# Design review: a minibinder for a Halomonas reductase domain

The target was the pyrroline-5-carboxylate reductase catalytic N-terminal domain-containing protein from Halomonas.

Target sequence: MASRVTFIGAGNMASAIIGGMIDSGHPATGITATSPSDAFLAPIHERYGIRTNTDNAAAVRDADVVVLAVKPQVMREVCEA

Starting binder sequence: SVKELERLALRFMKRIPSKVAFKVIPIEKDGSINLYAVGDKELSEEEKRVGREILRFIAKVYRKKGKVKFITKKEYENLLN

Here is the predicted structure of the unmutated complex.
Amino acid sequence: MASRVTFIGAGNMASAIIGGMIDSGHPATGITATSPSDAFLAPIHERYGIRTNTDNAAAVRDADVVVLAVKPQVMREVCEA
Amino acid sequence: SVKELERLALRFMKRIPSKVAFKVIPIEKDGSINLYAVGDKELSEEEKRVGREILRFIAKVYRKKGKVKFITKKEYENLLN
Repeated sequence: MASRVTFIGAGNMASAIIGGMIDSGHPATGITATSPSDAFLAPIHERYGIRTNTDNAAAVRDADVVVLAVKPQVMREVCEA
Repeated sequence: SVKELERLALRFMKRIPSKVAFKVIPIEKDGSINLYAVGDKELSEEEKRVGREILRFIAKVYRKKGKVKFITKKEYENLLN
């Protein structure tokens, strides 16, 4: 069974990795992407059918694997939340 | 700075016990990418496979070669001093 993976960050890097994982057969239901804003999440959800969440703590709690896919400036904000 | 960002990432990783965290390192000057697969303990074969898959897609997106490093949170902290 594939692990549940949560991406902290929903930018271009996360989208590219998620797309590649789905193309390789990783189930979309096992992937969650987070962002402070739904504006970044909606395109990824619509394109790949993955789970989305604006609450990092909830998404991390449900995950087996966490991917930190954020730019340096965003990383500080994420870590302090 | 890069070191400050890495310390913030470590603080986040310590807040998520029993999880595997993948930190994506920005492209280095030599054109390589380092992906740290960090866990509380030795990673399972499934977790290692996910890490190699993630690196493969990152390398494809950036058209660079890279390496996955499978380490514990303590080992990651030691790298940061």

All structures and binding outcomes described here were predicted by computation, and none was measured.

## Trial 1: E4→V + M13→Y

Both swaps lay in binder helix 1. The starting design could not be placed reliably on the target, so the old residues had no assignable contacts. Incorporating the pair was predicted to reduce affinity, and the start remained the parent sequence. The variant's placement was also uncertain, leaving no structural explanation.

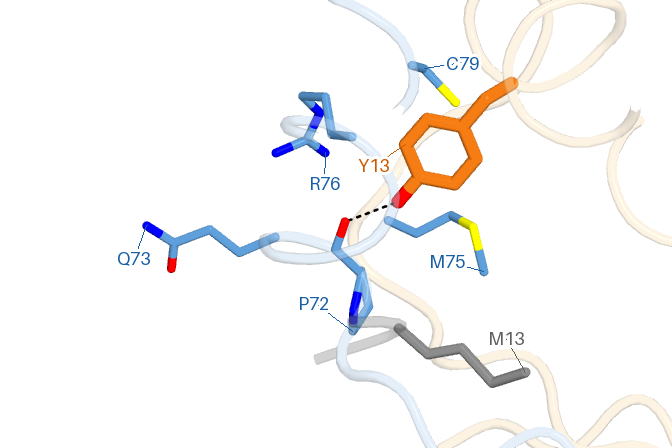
M13→Y near target P72, M75, R76 and C79, with the old binder overlaid on the new pose (old side chain gray, new one orange, target residues blue). Throughout, dashed lines are the polar contacts of just the one model drawn; the discussion ignores those that don't recur across predictions.

## Trial 2: K19→Y + E53→Y + F57→S

Binder K19 sat in a loop and E53 and F57 in helix 2, all without known partners. The model indicated impaired binding, and the swaps were dropped. Again there was no dependable complex to interpret.

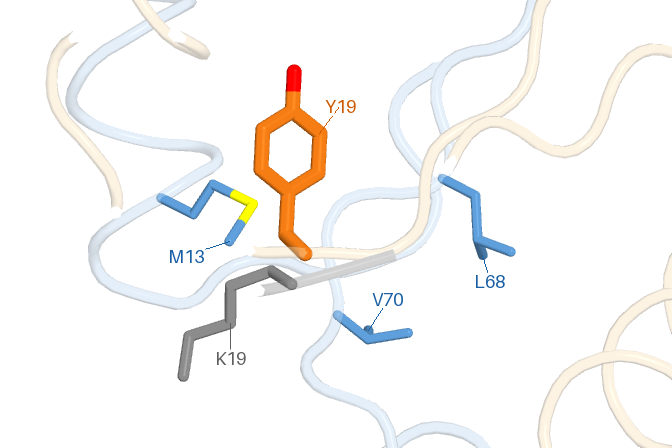
K19→Y near target M13, L68 and V70, with the old binder overlaid on the new pose.

## Trial 3: K23→I + P26→L

These swaps replaced a lysine and a proline in binder strand 1, neither with established contacts. After the change, the binder was predicted to bind far more tightly, and it became the parent sequence.

A defined interface appeared. Binder I23 formed backbone hydrogen bonds with target V66 and L68 and rested against V65 and V67, while binder L26 made no consistent contact. Isoleucine favors strands and probably suited these valines better than a charged lysine. Removing proline may also have steadied the strand, so neither swap could take sole credit.

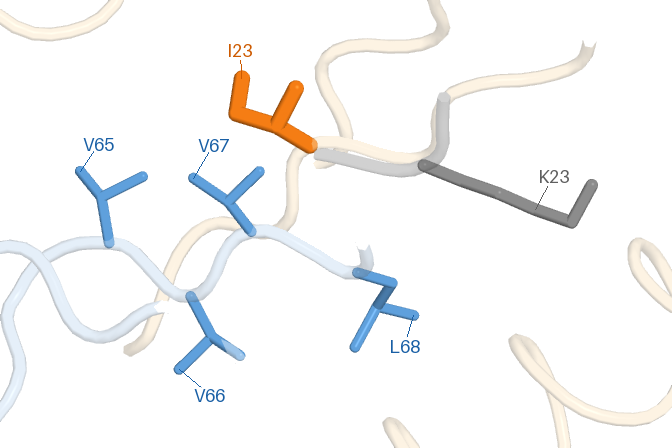
K23→I beside target V65, V66, V67 and L68.

## Trial 4: A21→L + E47→Q

Binder A21, in strand 1, paired its backbone with target D64 and V66, while E47, in helix 2, only grazed D64 and V65. With both swaps, the binder's modelled hold tightened, and they were kept.

L21 preserved the pairing and added packing against target V65, and Q47 hydrogen-bonded to the backbone of target D64. Binder I25 also paired with target L68, although some packing elsewhere was lost. Leucine plausibly covered more hydrophobic surface, while glutamine removed a negative charge beside an aspartate.

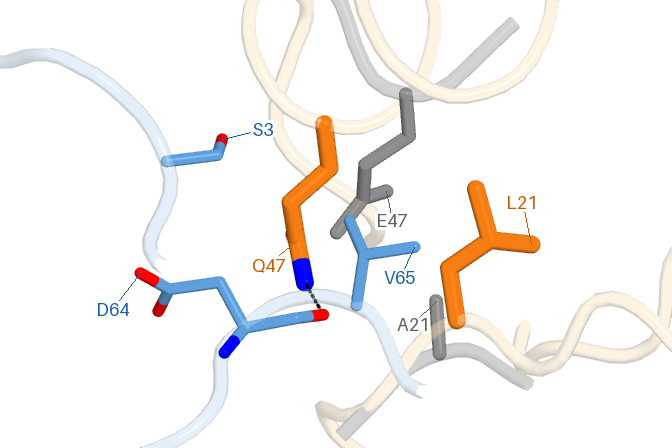
A21→L + E47→Q beside target S3, D64 and V65.

## Trial 5: V50→G + F57→R

In binder helix 2, V50 lay against target S3 and H26, and F57 against G20, M21 and S24. Incorporating these swaps was predicted to reduce affinity sharply, so the parent sequence stood.

G50 scarcely reached target S3. R57 still lay against target G20 and M21 and formed hydrogen bonds with S24 and the G20 backbone. Those bonds apparently could not offset lost packing, glycine's tendency to weaken helices, or a charge on a largely nonpolar patch.

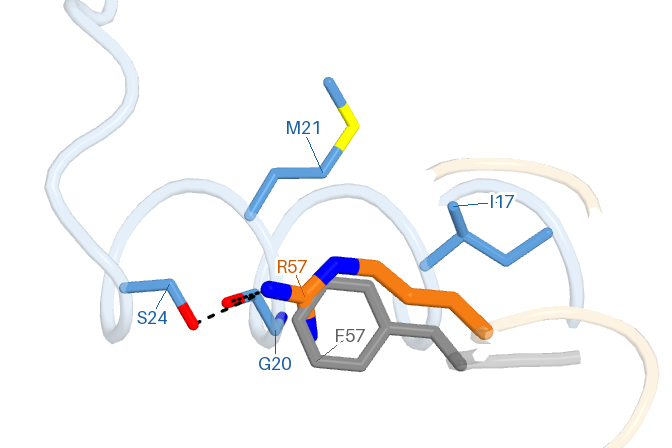
F57→R beside target I17, G20, M21 and S24.

## Trial 6: L21→R + E46→I

Binder L21 paired with the target strand and covered V65, while E46, in helix 2, brushed target M1, A2 and S3. Model output showed severely impaired binding, and neither swap was kept.

The binder no longer had a reliable placement. A charged arginine beside target V65 was a plausible cause, though the effect of E46→I could not be separated.

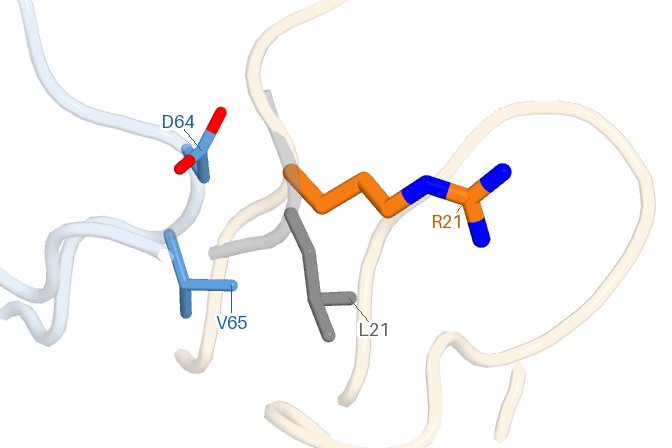
L21→R beside target D64 and V65.

## Trial 7: L21→K + I54→L

Binder L21 lay on target V65, and I54, in helix 2, touched target M21 and V67. After these swaps, the binder was expected to bind far more loosely, and the parent sequence was retained.

No trustworthy complex emerged. This again suggested that position 21 tolerated positive charge poorly, although leucine's different branching at 54 may also have disturbed packing.

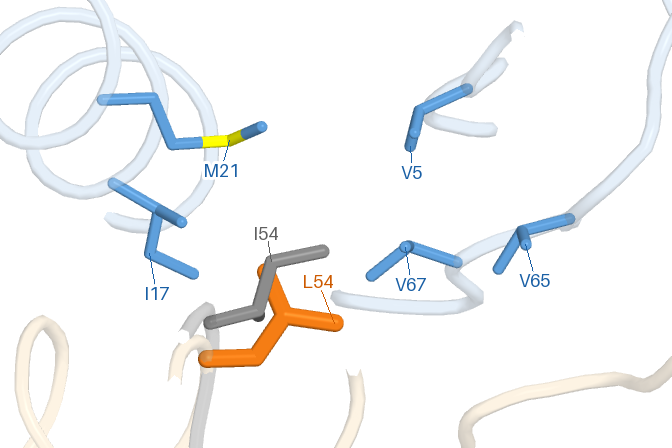
I54→L among target V5, I17, M21, V65 and V67.

## Trial 8: I23→K + Q47→I

Binder I23 paired with target V66 and L68 and touched V67, while Q47 bonded to the target D64 backbone. With these swaps, the predicted hold loosened greatly, and both were discarded.

As in the earlier designs carrying K23, the binding mode was unresolved. Lysine probably suited the hydrophobic strand poorly, and isoleucine at 47 could offer no side-chain hydrogen bond.

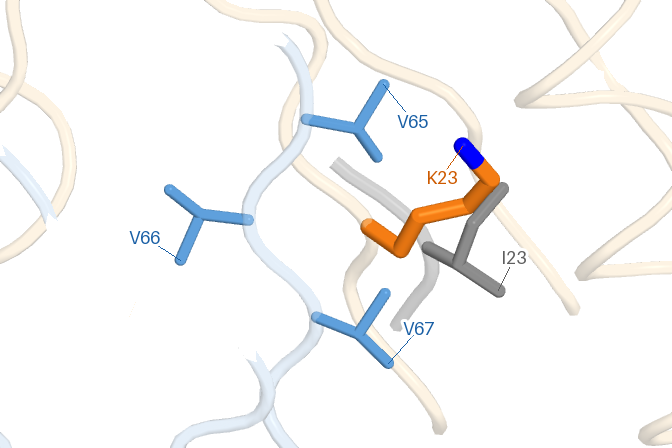
I23→K beside target V65, V66 and V67.

## Trial 9: M13→F + I23→W

Binder M13 had no lasting target contact, whereas I23 sat in the paired strand against target V67. Incorporating the two aromatics was predicted to cut affinity heavily, leaving the parent sequence unchanged.

The model could not settle on a complex. Tryptophan may have been too bulky for position 23, but F13 could also have disrupted the binder's own packing.

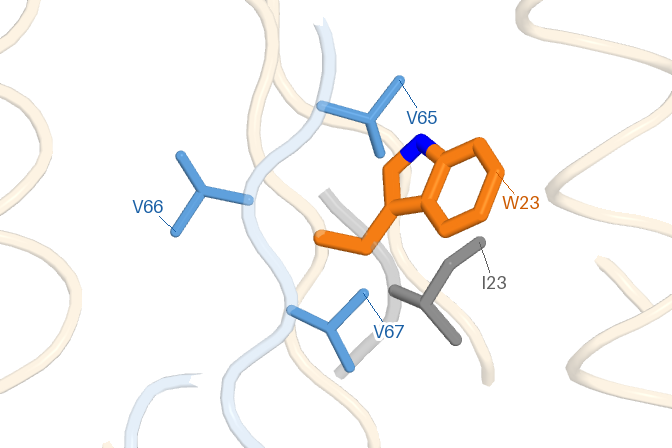
I23→W beside target V65, V66 and V67.

## Trial 10: L5→N + K19→R + V50→I

Binder L5, in helix 1, touched target P72 and M75. Loop residue K19 grazed target D64, and V50 met target S3 and H26. The model reported improved binding, and all three swaps entered the parent sequence.

R19 formed a salt bridge with target D64 and hydrogen bonds to the backbones of R61 and A63. N5 kept leucine's partners, and I50 packed against target S3. Arginine's broad, hydrogen-donating end group offered the likeliest explanation, though it was not tested alone.

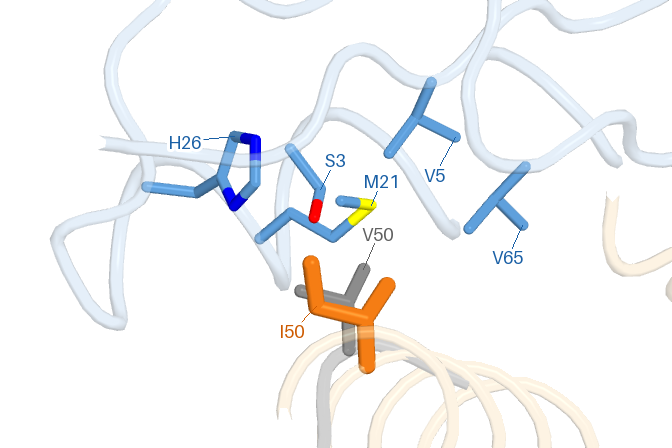
V50→I among target S3, V5, M21, H26 and V65.

## Trial 11: F22→L + D40→R

Binder F22, in strand 1, rested on target V66, while loop residue D40 had no regular partner on the target. After the swaps, predicted binding was far looser, and the variant was set aside.

L22 still touched target V66 and R40 made no stable contact. Binder R19 lost its salt bridge to target D64, while R15 and I50 gained contacts with target A81 and V65, respectively. These mixed changes did not readily explain so large a drop.

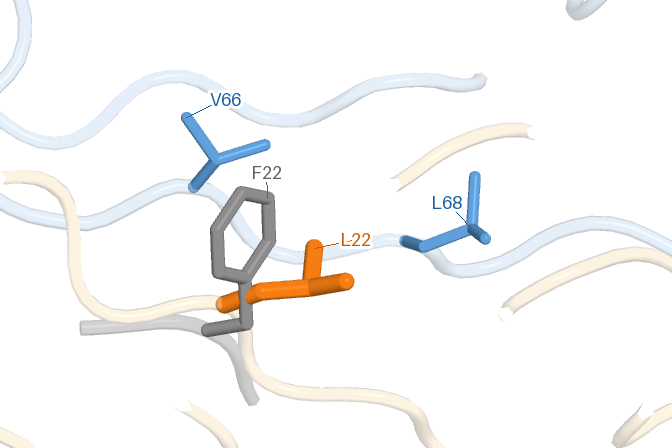
F22→L beside target V66 and L68.

## Trial 12: F22→L + F57→L

Binder F22 contacted target V66, and F57 lay on the target helix at G20 and M21. With leucine at both positions, the computed hold tightened, and both swaps were carried forward.

L22 kept its contact, and L57 added target I17. Binder F12 also reached target V66, and R15 bonded to the A81 backbone. Leucine at 57 may have fitted the helix surface better than a flat ring. Since F22→L appeared here too, the previous trial's loss probably involved D40→R.

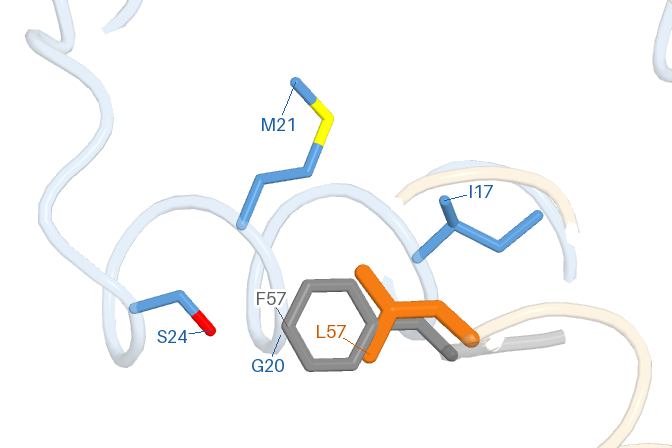
F57→L beside target I17, G20, M21 and S24.

## Trial 13: E53→I + K73→E

Binder E53, in helix 2, hydrogen-bonded to target S24, while K73, in helix 3, made no persistent contact. Incorporating the pair was predicted to boost affinity, and the variant became the parent sequence.

I53 only skimmed target S24, E73 found no partner, and binder L8 gained packing against target E80. The contacts gave little explanation for the improvement.

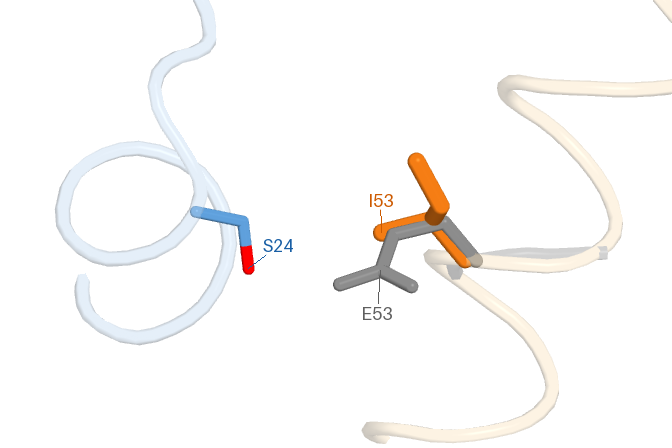
E53→I beside target S24.

## Trial 14: A9→D + I53→T

Binder A9, in helix 1, lightly touched target L68, M75 and C79, as I53 did target S24. Model output pointed to greatly impaired binding, and the swaps were rejected.

The binder shifted. D9 made a backbone hydrogen bond with target N56, and T53 had no steady partner. Helix 1 lost packing on target M75 and the salt bridge from its E4 to target R76. Aspartate is costly to bury and probably displaced the helix from this hydrophobic patch.

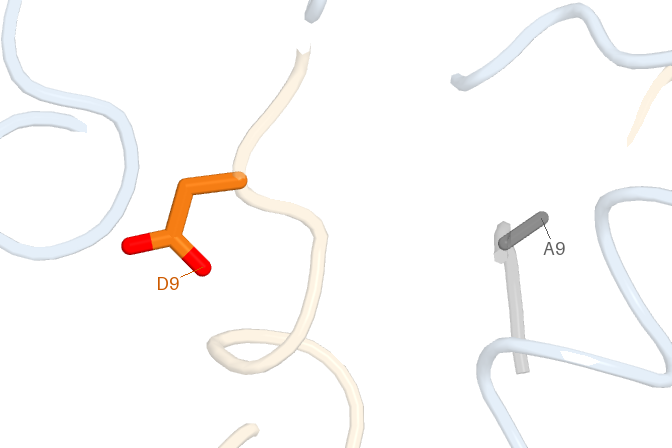
A9→D with the old binder overlaid on the new pose and no target residue near enough to draw.

## Trial 15: R15→Y + V20→Y

Binder R15, in helix 1, bonded to the backbones of target C79 and A81, and loop residue V20 nestled against target V65 and V66. After both became tyrosine, the binder was expected to bind much more loosely, so the parent sequence stayed.

Its position on the target became uncertain. Loss of arginine's hydrogen bonds, crowding at position 20, or both could have been responsible.

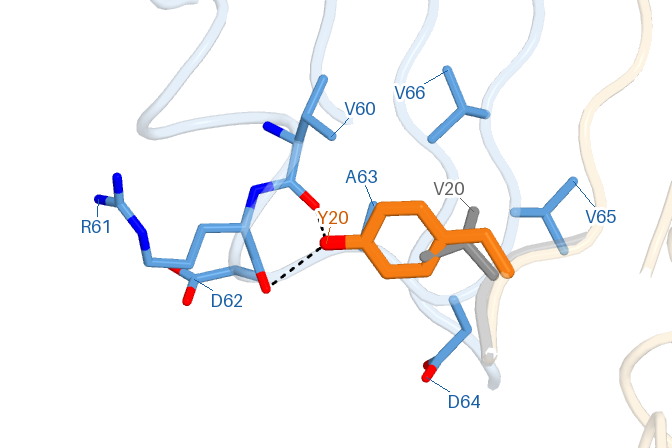
V20→Y beside target residues V60 through V66.

## Trial 16: I25→R + I27→G

In binder strand 1, I25 touched target V67 and paired with L68, while I27 met target M13. With these swaps, the modelled hold loosened markedly, and neither was retained.

Both positions lost steady contact with the target. Binder L8 also left target E80, and R19 lost its salt bridge to D64. A charge and a flexible glycine probably released this end of the strand.

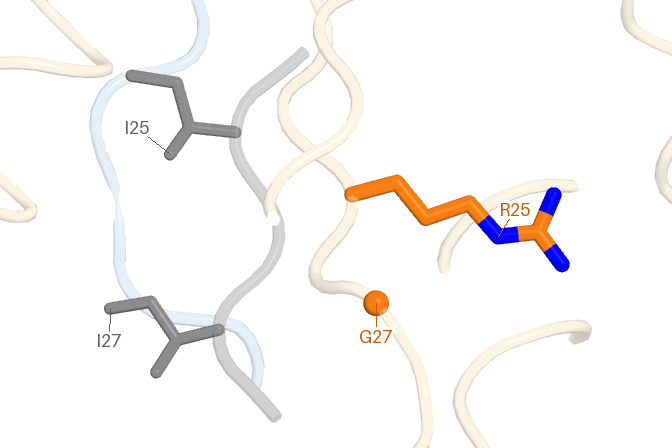
I25→R + I27→G with the old binder overlaid on the new pose and no target residue near enough to draw.

## Trial 17: L21→F + L57→N

Binder L21 paired with target D64 and V66 and covered V65, while L57 spanned target I17, G20 and M21. Incorporating these swaps was predicted to reduce affinity steeply, and they were dropped.

F21 kept leucine's contacts, but N57 touched only target G20. Among other rearrangements, binder R19 lost its salt bridge. Reduced hydrophobic packing at 57 seemed the likelier cause, although a cost from F21 could not be excluded.

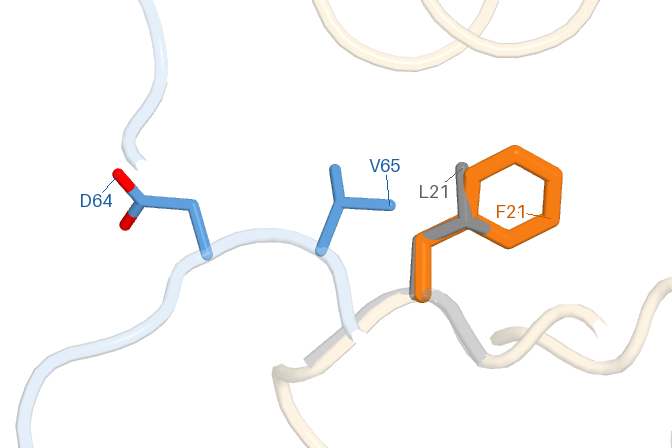
L21→F beside target D64 and V65.

## The final design

The best design came from trial 13, with a confidently modelled interface and far better predicted binding than the start. It carried L5→N + K19→R + A21→L + F22→L + K23→I + P26→L + E47→Q + V50→I + E53→I + F57→L + K73→E.

Final binder sequence: SVKENERLALRFMKRIPSRVLLIVILIEKDGSINLYAVGDKELSEEQKRIGRIILRLIAKVYRKKGKVKFITEKEYENLLN

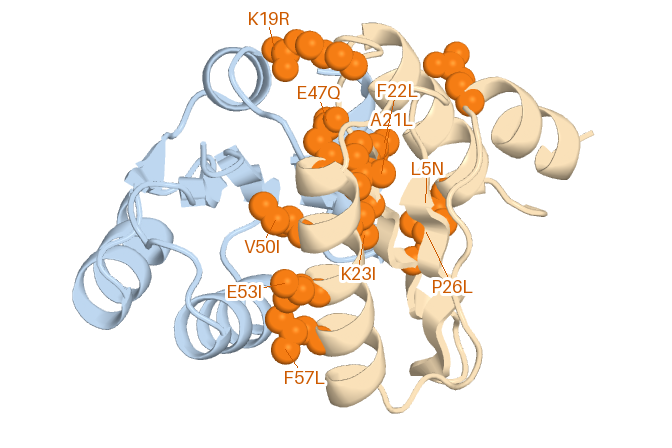
The final complex, with the target pale blue, the binder pale orange and side chains that differ from the start as orange spheres.

## What this target wants from a binder

The predictions favored a binder strand paired along target D64 to L68, with medium-sized aliphatic side chains at binder positions 21, 23 and 25 covering target V65 and V67. Binder V20 and L22 added packing on target V66. The neighboring target loop suited hydrogen-bond donors, with binder R19 reaching R61, A63 and D64, and Q47 reaching the D64 backbone.

Helices completed the modelled interface. In binder helix 2, nonpolar I54 and L57 covered the patch around target I17, M21 and V67. In helix 1, L8 and F12 covered the surface around target L68, M75 and C79, while E4 and R11 formed salt bridges with target R76 and E80, respectively, and R15 bonded to the target backbone.

The predictions disfavored designs with positive charge at binder positions 21, 23 or 25, large aromatics at 20 or 23, aspartate at 9, arginine at 40, glycine at 27 or 50, or polar residues at 57. Every trial combined swaps, so these preferences remained inferences, best supported at positions 21, 23 and 57, where several variants agreed.